# Shaping a nanobody against a RusA family nuclease

The target is a RusA family crossover junction endodeoxyribonuclease from Pseudoflavonifractor phocaeensis. The site is a mostly helical surface mixing charged and hydrophobic side chains.

Target sequence: MVEFTVPGIHGKDRPRMTRGGHVYTPKATEDFEAKVQWHFRRAVHGPIVPLEGPVSVTIKAYHPIPRSAPKYKQQAMLSGDLVPLTKPDADNVLKLVLDALNGLAYLDDKQVTRLRYQKRYALEPAVYVRVEEAVREA

Starting nanobody: QVQLVESGGGLVQPGGSLRLSCAASRSISDIFRVGWYRQAPGKERESVASHLSYGIPKYADSVKGRFTISRDNAKNTVYLQMNSLKPEDTAVYYCTTYDVERDERSWGQGTQVTVSS

In silico complex, binder last:
């Protein structure tokens, strides 16, 4: 089992137009993928040995509480009474994390047979990741 | 910042090979991620290959088995060996580094690779 938390939150974005109409991949997407890999490496102090069997992945996406929201909503977000209905979308965050960990946590993300994704609000945005062998009975 | 200078691009026939080099202005041994991106006319810039500081390479599906990334920390150089080249590999190839600890990204100016019969 390897678990870690990445500061910030980003997903796999569609390419975006910048000035002059040129297609450009956002810098933040590329940087966040590298941050996932870096934090994974720090959580594994020894040699990296990818899992080869079925894998279970757990992701908790902590979305930032908007400072512009009324105070009663901010308190409800902190308590968990309100959950994020905001971007980035779960599938985009998932795709970024799974792609980043190919050849590191596991050989190929087709090995992921169990997946749990949960959105939460937090004061500081973050993405929690846990990767482990899939448990047949759990 | 790290200054990056690519070389080794050019015109090559389909099925041919090229080796791209990227010289860095300082040590790359502690830089977590080095890599190659490419951009064809009218298309988005895409990752081609990356090489993590602990020696693990990662490749785009379109180039797996044909391209090999390596780094030589003693020479501060990143390489991309491109074999079995196809016309769809035609693009400007950019060397890049990302130092996660310093939050520092650097790009080269690019080198043109043209695969045409």
């Amino acid at each position: 089992m390897v678990e870690f938390t990445v500061p910030g939150i980003h997903g796999k974005d569609r390419p975006r137009m910048t000035r002059g109409g040129h297609v450009y991949t956002p810098k933040a997407t590329e940087d966040f993928e590298a941050k996932v890999q870096w934090h994974f490496r720090r959580a594994v102090h020894g040699p990296i040995v990818p899992l080869e069997g079925p894998v279970s992945v757990t992701i908790k996406a902590y979305h930032p509480i908007p400072r512009s929201a009324p105070k009663y909503k901010q308190q409800a977000m902190l308590s968990g009474d309100l959950v994020p209905l905001t971007k980035p979308d779960a599938d985009n965050v998932l795709k970024l994390v799974l792609d980043a960990l190919n050849g590191l946590a596991y050989l190929d993300d087709k090995q992921v047979t169990r997946l749990r994704y949960q959105k939460r609000y937090a004061l500081e945005p973050a993405v929690y990741v846990r990767v482990e062998e899939a448990v047949r009975e759990a | 910042q790290v200054q990056l200078v690519e070389s080794g691009g050019g015109l090559v026939q389909p099925g041919g090979s090229l080796r791209l080099s990227c010289a860095a202005s300082r040590s790359i041994s502690d830089i977590f991620r080095v890599g190659w991106y490419r951009q064809a006319p009218g298309k988005e810039r895409e990752s081609v290959a990356s090489h993590l500081s602990y020696g693990i390479p990662k490749y785009a599906d379109s180039v797996k088995g044909r391209f090999t990334i390596s780094r030589d920390n003693a020479k501060n150089t990143v390489y991309l060996q491109m074999n079995s080249l196809k016309p769809e590999d035609t693009a400007v190839y950019y060397c890049t580094t990302y130092d996660v600890e310093r939050d520092e990204r650097s790009w080269g100016q690019g080198t043109q690779v043209t695969v045409s019969s």

Numbering is sequential along each chain, not by an antibody scheme. All structures and binding effects are a prediction model's estimates, not measurements. Each variant is compared with the baseline, the best design so far.

## CDR3 and its neighbours along the helix

Q: Does V100F compromise recognition of the target?

A: Yes, predicted recognition suffers badly. In CDR3, V100 rests against target A34, K35 and W38. With phenylalanine the binder has no reliable placement, suggesting that the ring is too bulky here.

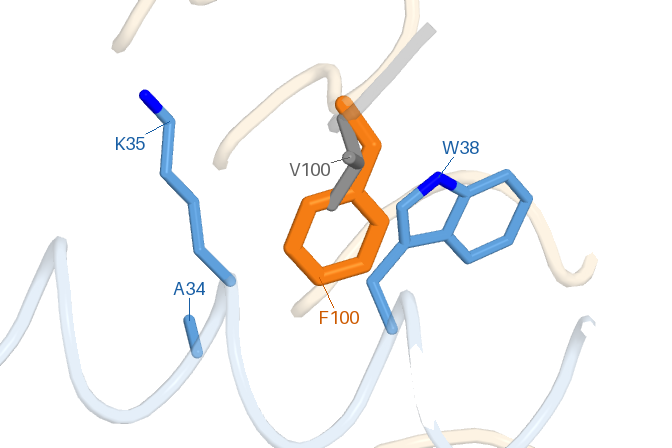
V100F, with the old side chain gray, the new one orange, and target A34, K35 and W38 blue. Here and below, any dashes link polar atoms that lie close in one sampled model; the text counts only contacts that most of the models share.

Q: Do R33N and Y98F improve complementarity with the target?

A: No, predicted binding worsens. Binder R33 only grazes the helix, while Y98 lies against target D31 and A34. The variant loses a charge and a hydroxyl, and its position is too uncertain to tell which matters.

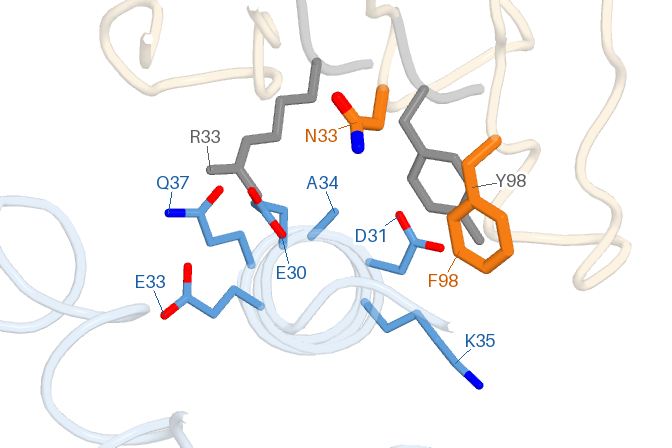
R33N and Y98F with target E30, D31, A34 and Q37.

Q: I'm considering ordering the Y54L, Y98S, R105S variant. Does it bind better or worse?

A: Better, by prediction, and it becomes the baseline. Binder L54 keeps tyrosine's contacts with target R41 and L104, exchanging I48 for Q37. Binder S98 replaces ring packing with hydrogen bonds to target K27 and D31, while S105 trades a salt bridge to D31 for a hydrogen bond to K27.

The binder also shifts: its I31 meets target W38, its R33 settles against target E30, and its F32 disengages. No single substitution can take the credit.

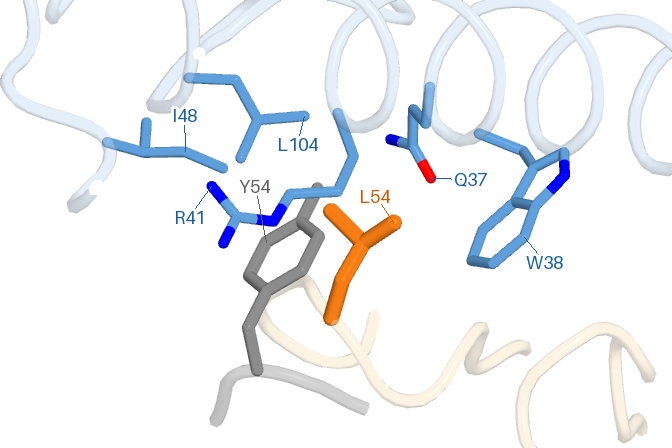
Y54L with target Q37, R41, I48 and L104.

## CDR1 and the charged contacts

Q: Plainly, does R33K help or harm binding?

A: It greatly harms predicted binding. Binder R33 now forms salt bridges with target E30 and D31, despite the nearby positive K27. Lysine keeps the charge but yields no dependable complex, so arginine's reach and broad hydrogen-bonding tip probably matter.

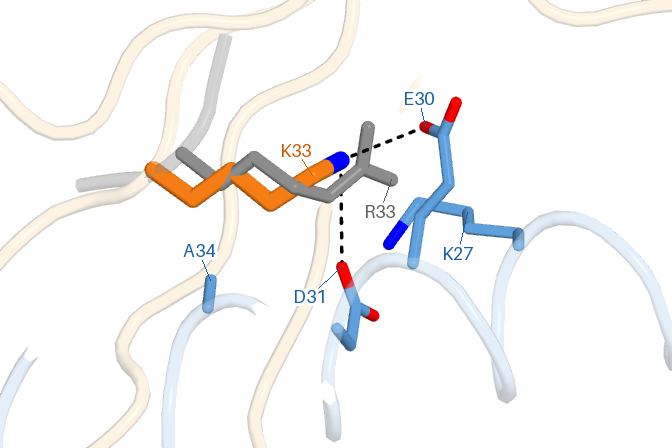
R33K with target K27, E30, D31 and A34.

Q: Sorry to bother you, but are R33H, K58H and E101I favourable together?

A: No, they are predicted to be very unfavourable. Binder K58 contributes little contact, but the variant removes R33's salt bridges and E101's bonds to target W38 and R42. Either loss could explain why it cannot be placed confidently.

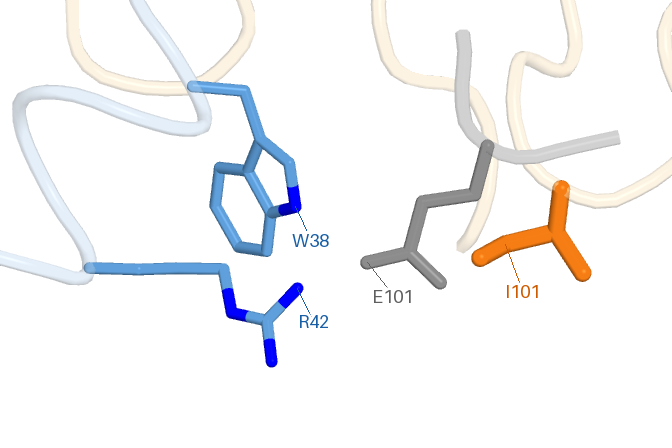
E101I, laid onto the earlier design's pose, with target W38 and R42.

Q: Do I31W and D103E compromise recognition?

A: Yes, modelled recognition declines. Binder W31 keeps isoleucine's contact with target W38 and adds R41, while E103 preserves the salt bridge to target K35. However, binder E101 loses its hydrogen bond to W38, which may outweigh the extra packing.

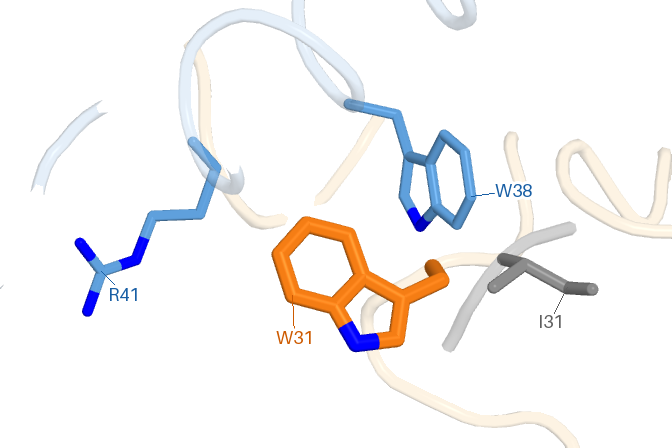
I31W with target W38 and R41.

Q: Do I31D and K58R improve complementarity?

A: No, computed binding worsens. The binder's new aspartate still touches target W38 and adds a hydrogen bond to it, while R58 bonds to the backbone of target D99. Binder E101 again loses its bond to W38, so the aspartate may simply compete for that partner.

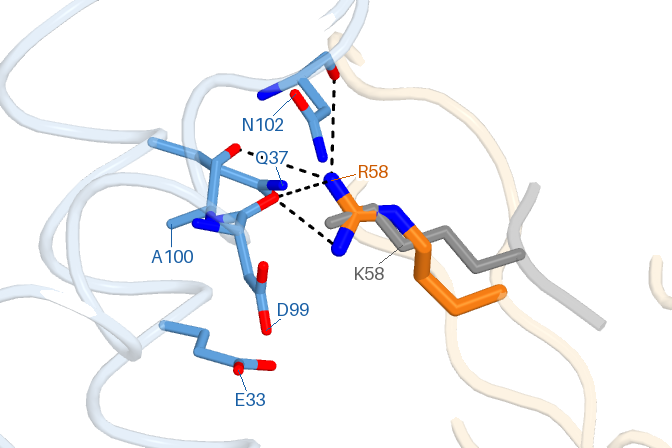
K58R with target E33, Q37, D99 and A100.

## The CDR2 and CDR3 sides of the site

Q: Before I order it, does the S50N, L52E, L54S variant bind better or worse?

A: Worse; expected binding drops. Binder position 50 still only brushes target E30. The leucines' packing around target Q37 gives way to polar bonds, from E52 to target Q37 and R41 and from S54 to R41, and the binder shifts. These bonds apparently cannot repay the lost hydrophobic contact.

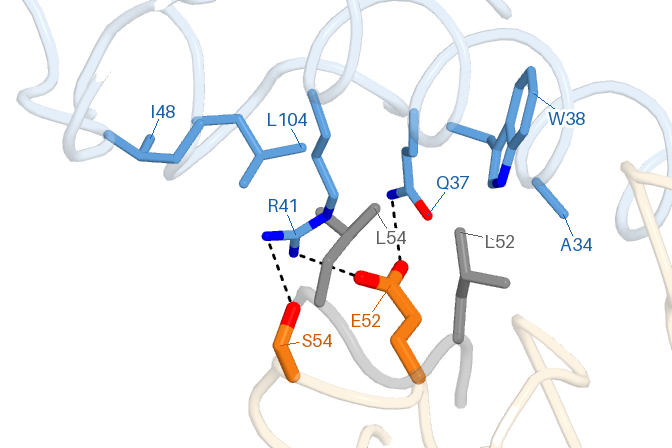
L52E and L54S with target Q37, W38, R41 and L104.

Q: Simply put, do S50L and S105W help or harm?

A: They harm predicted binding severely. Binder S50 sits near target E30, and S105 hydrogen-bonds to target K27. Enlarging both leaves no convincing arrangement, perhaps through crowding at either position.

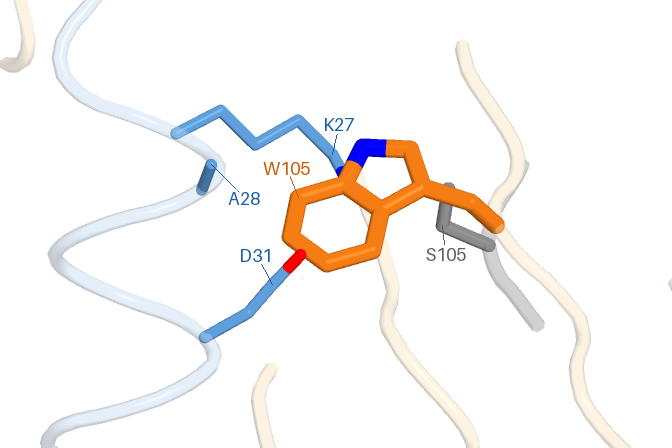
S105W, laid onto the earlier design's pose, with target K27, A28 and D31.

Q: Could you please say whether I31D with V100A is favourable?

A: No, the prediction is strongly unfavourable, with no trustworthy placement. Binder I31 and V100 both lean on target W38. I31D does less damage alongside K58R, hinting that alanine is too small, though V100A is not tested alone.

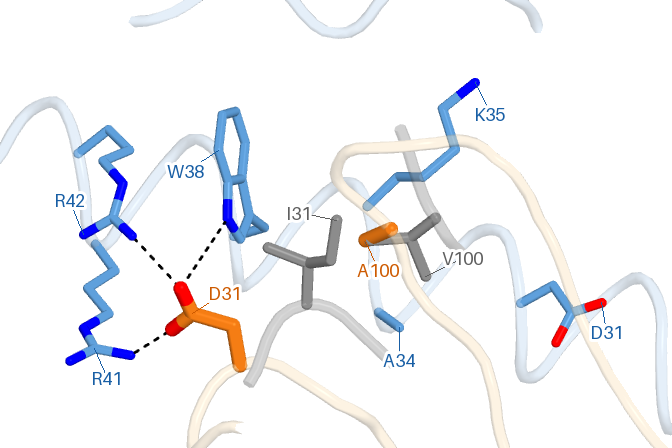
Binder I31D and V100A with target A34, K35 and W38.

Q: Does L54R compromise recognition?

A: Yes, predicted recognition weakens. Binder L54 nestles against target Q37, R41 and L104, whereas arginine scarcely reaches R41 and the binder moves. Lost packing and repulsion between positive charges are plausible causes.

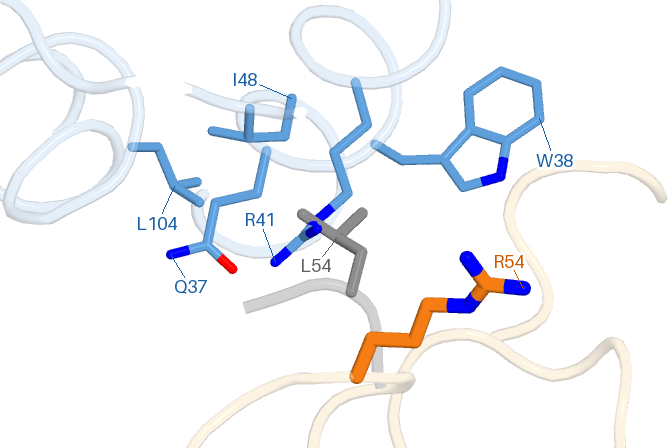
L54R with target Q37, R41 and L104.

Q: Do L54H and K58A improve complementarity?

A: No, modelled binding is far worse. Binder H54 merely skims target R41, and A58 loses lysine's faint contacts. The binder shifts, drawing its I31 off target W38. Poorer packing at position 54 may contribute, but the substitutions are not separated.

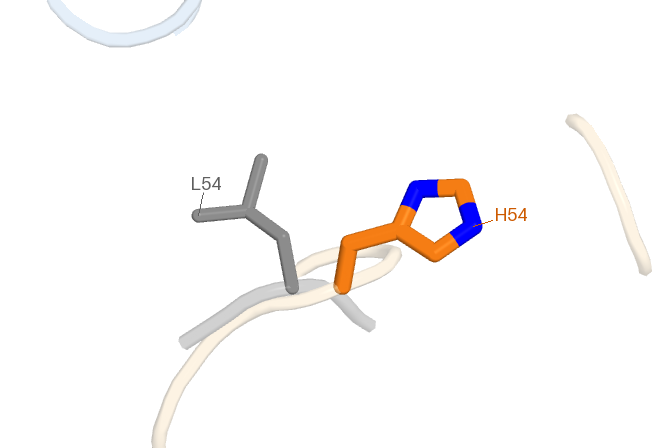
L54H, with the old binder laid onto the new pose.

Q: If I order the L54F variant, should I expect better or worse binding?

A: Neither; it is predicted to be about the same, so L54 stays. Phenylalanine likewise covers target Q37, R41 and L104, suggesting tolerance for another hydrophobic shape, although binder E101 loses contact with target W38.

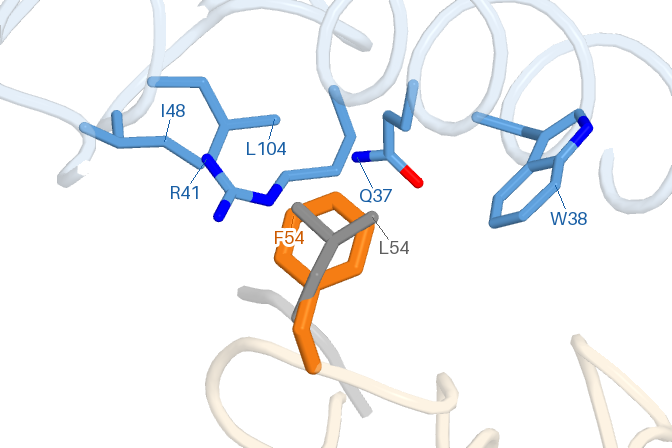
L54F with target Q37, W38, R41 and L104.

## The helix face from target D31 to R41

Q: In plain terms, do F32Y and S98Y help or harm?

A: They help predicted binding, and both join the baseline. Binder F32 has no stable contact, whereas Y32 lies against target A34, Q37 and W38 and hydrogen-bonds to Q37. Binder Y98 exchanges serine's hydrogen bonds for packing on target D31, while T96 and the T97 backbone bond to target K27. These gains seem to outweigh lost packing by binder I31, R33 and L52, though neither substitution is isolated.

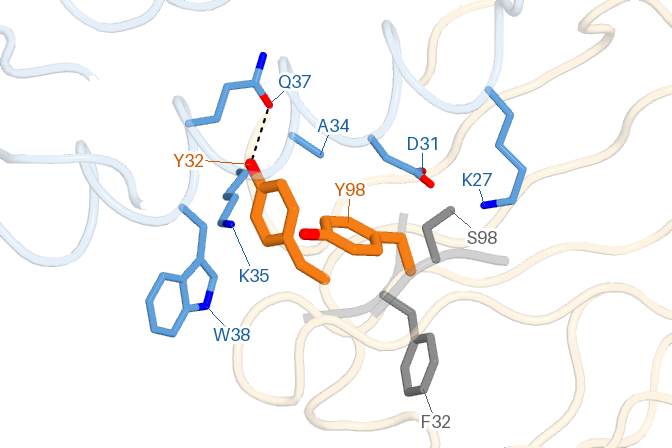
F32Y and S98Y with target K27, D31, Q37 and W38.

Q: May I trouble you to say whether L54Y with V100Q is favourable?

A: No, it is computed to be highly unfavourable. Binder position 54 still touches target R41, and position 100 still touches target K35 and W38. The contacts do not explain the drop, though burying a polar glutamine could be costly.

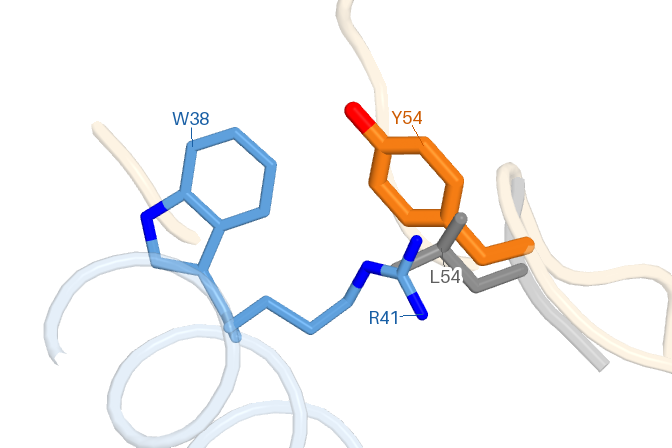
L54Y, with the old binder laid onto the new pose, beside target W38 and R41.

Q: Does L52F compromise recognition?

A: No, predicted recognition improves, and F52 is kept. Binder L52 only grazes target A34 and Q37, while phenylalanine presses against both and W38, probably filling spare space. Binder I31, R33 and L54 regain packing, although Y32 withdraws from target A34 and W38.

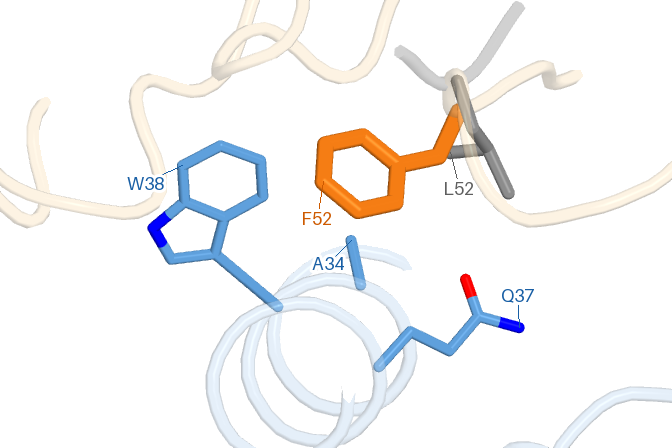
L52F with target A34, Q37 and W38.

## The whole interface

The best design carries F32Y, L52F, Y54L and R105S, with position 98 back to tyrosine. It is predicted to bind far better than the start, through a confidently modelled interface.

Final nanobody: QVQLVESGGGLVQPGGSLRLSCAASRSISDIYRVGWYRQAPGKERESVASHFSLGIPKYADSVKGRFTISRDNAKNTVYLQMNSLKPEDTAVYYCTTYDVERDESSWGQGTQVTVSS

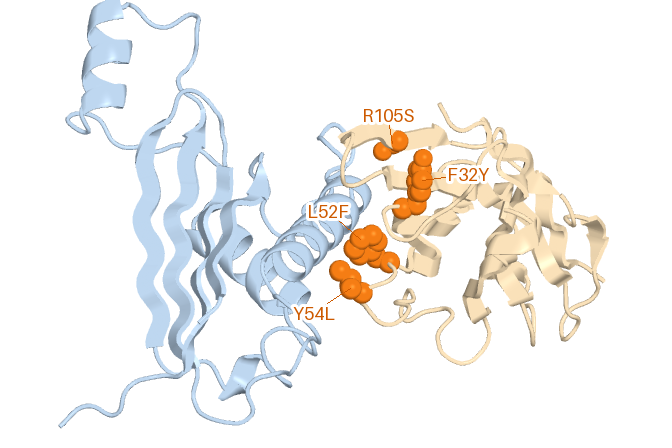
The final complex, with the target pale blue, the binder pale orange and side chains that differ from the start as orange spheres.

The predictions favour hydrophobic cover around target A34, Q37 and W38: phenylalanine at binder position 52, leucine or phenylalanine at 54 and a compact valine at 100, with I31 alongside. Around that patch, they favour binder R33 against target E30 and D31. The best design also pairs binder K58 with target E33, E101 with W38, D103 with K35 and the small, polar S105 with K27.

They disfavour replacing binder R33, even with lysine, or putting a large ring at 100 or a positive charge at 54. Combined substitutions also caution against polar residues at 52 and 54, alanine or glutamine at 100, and bulk at 50 and 105.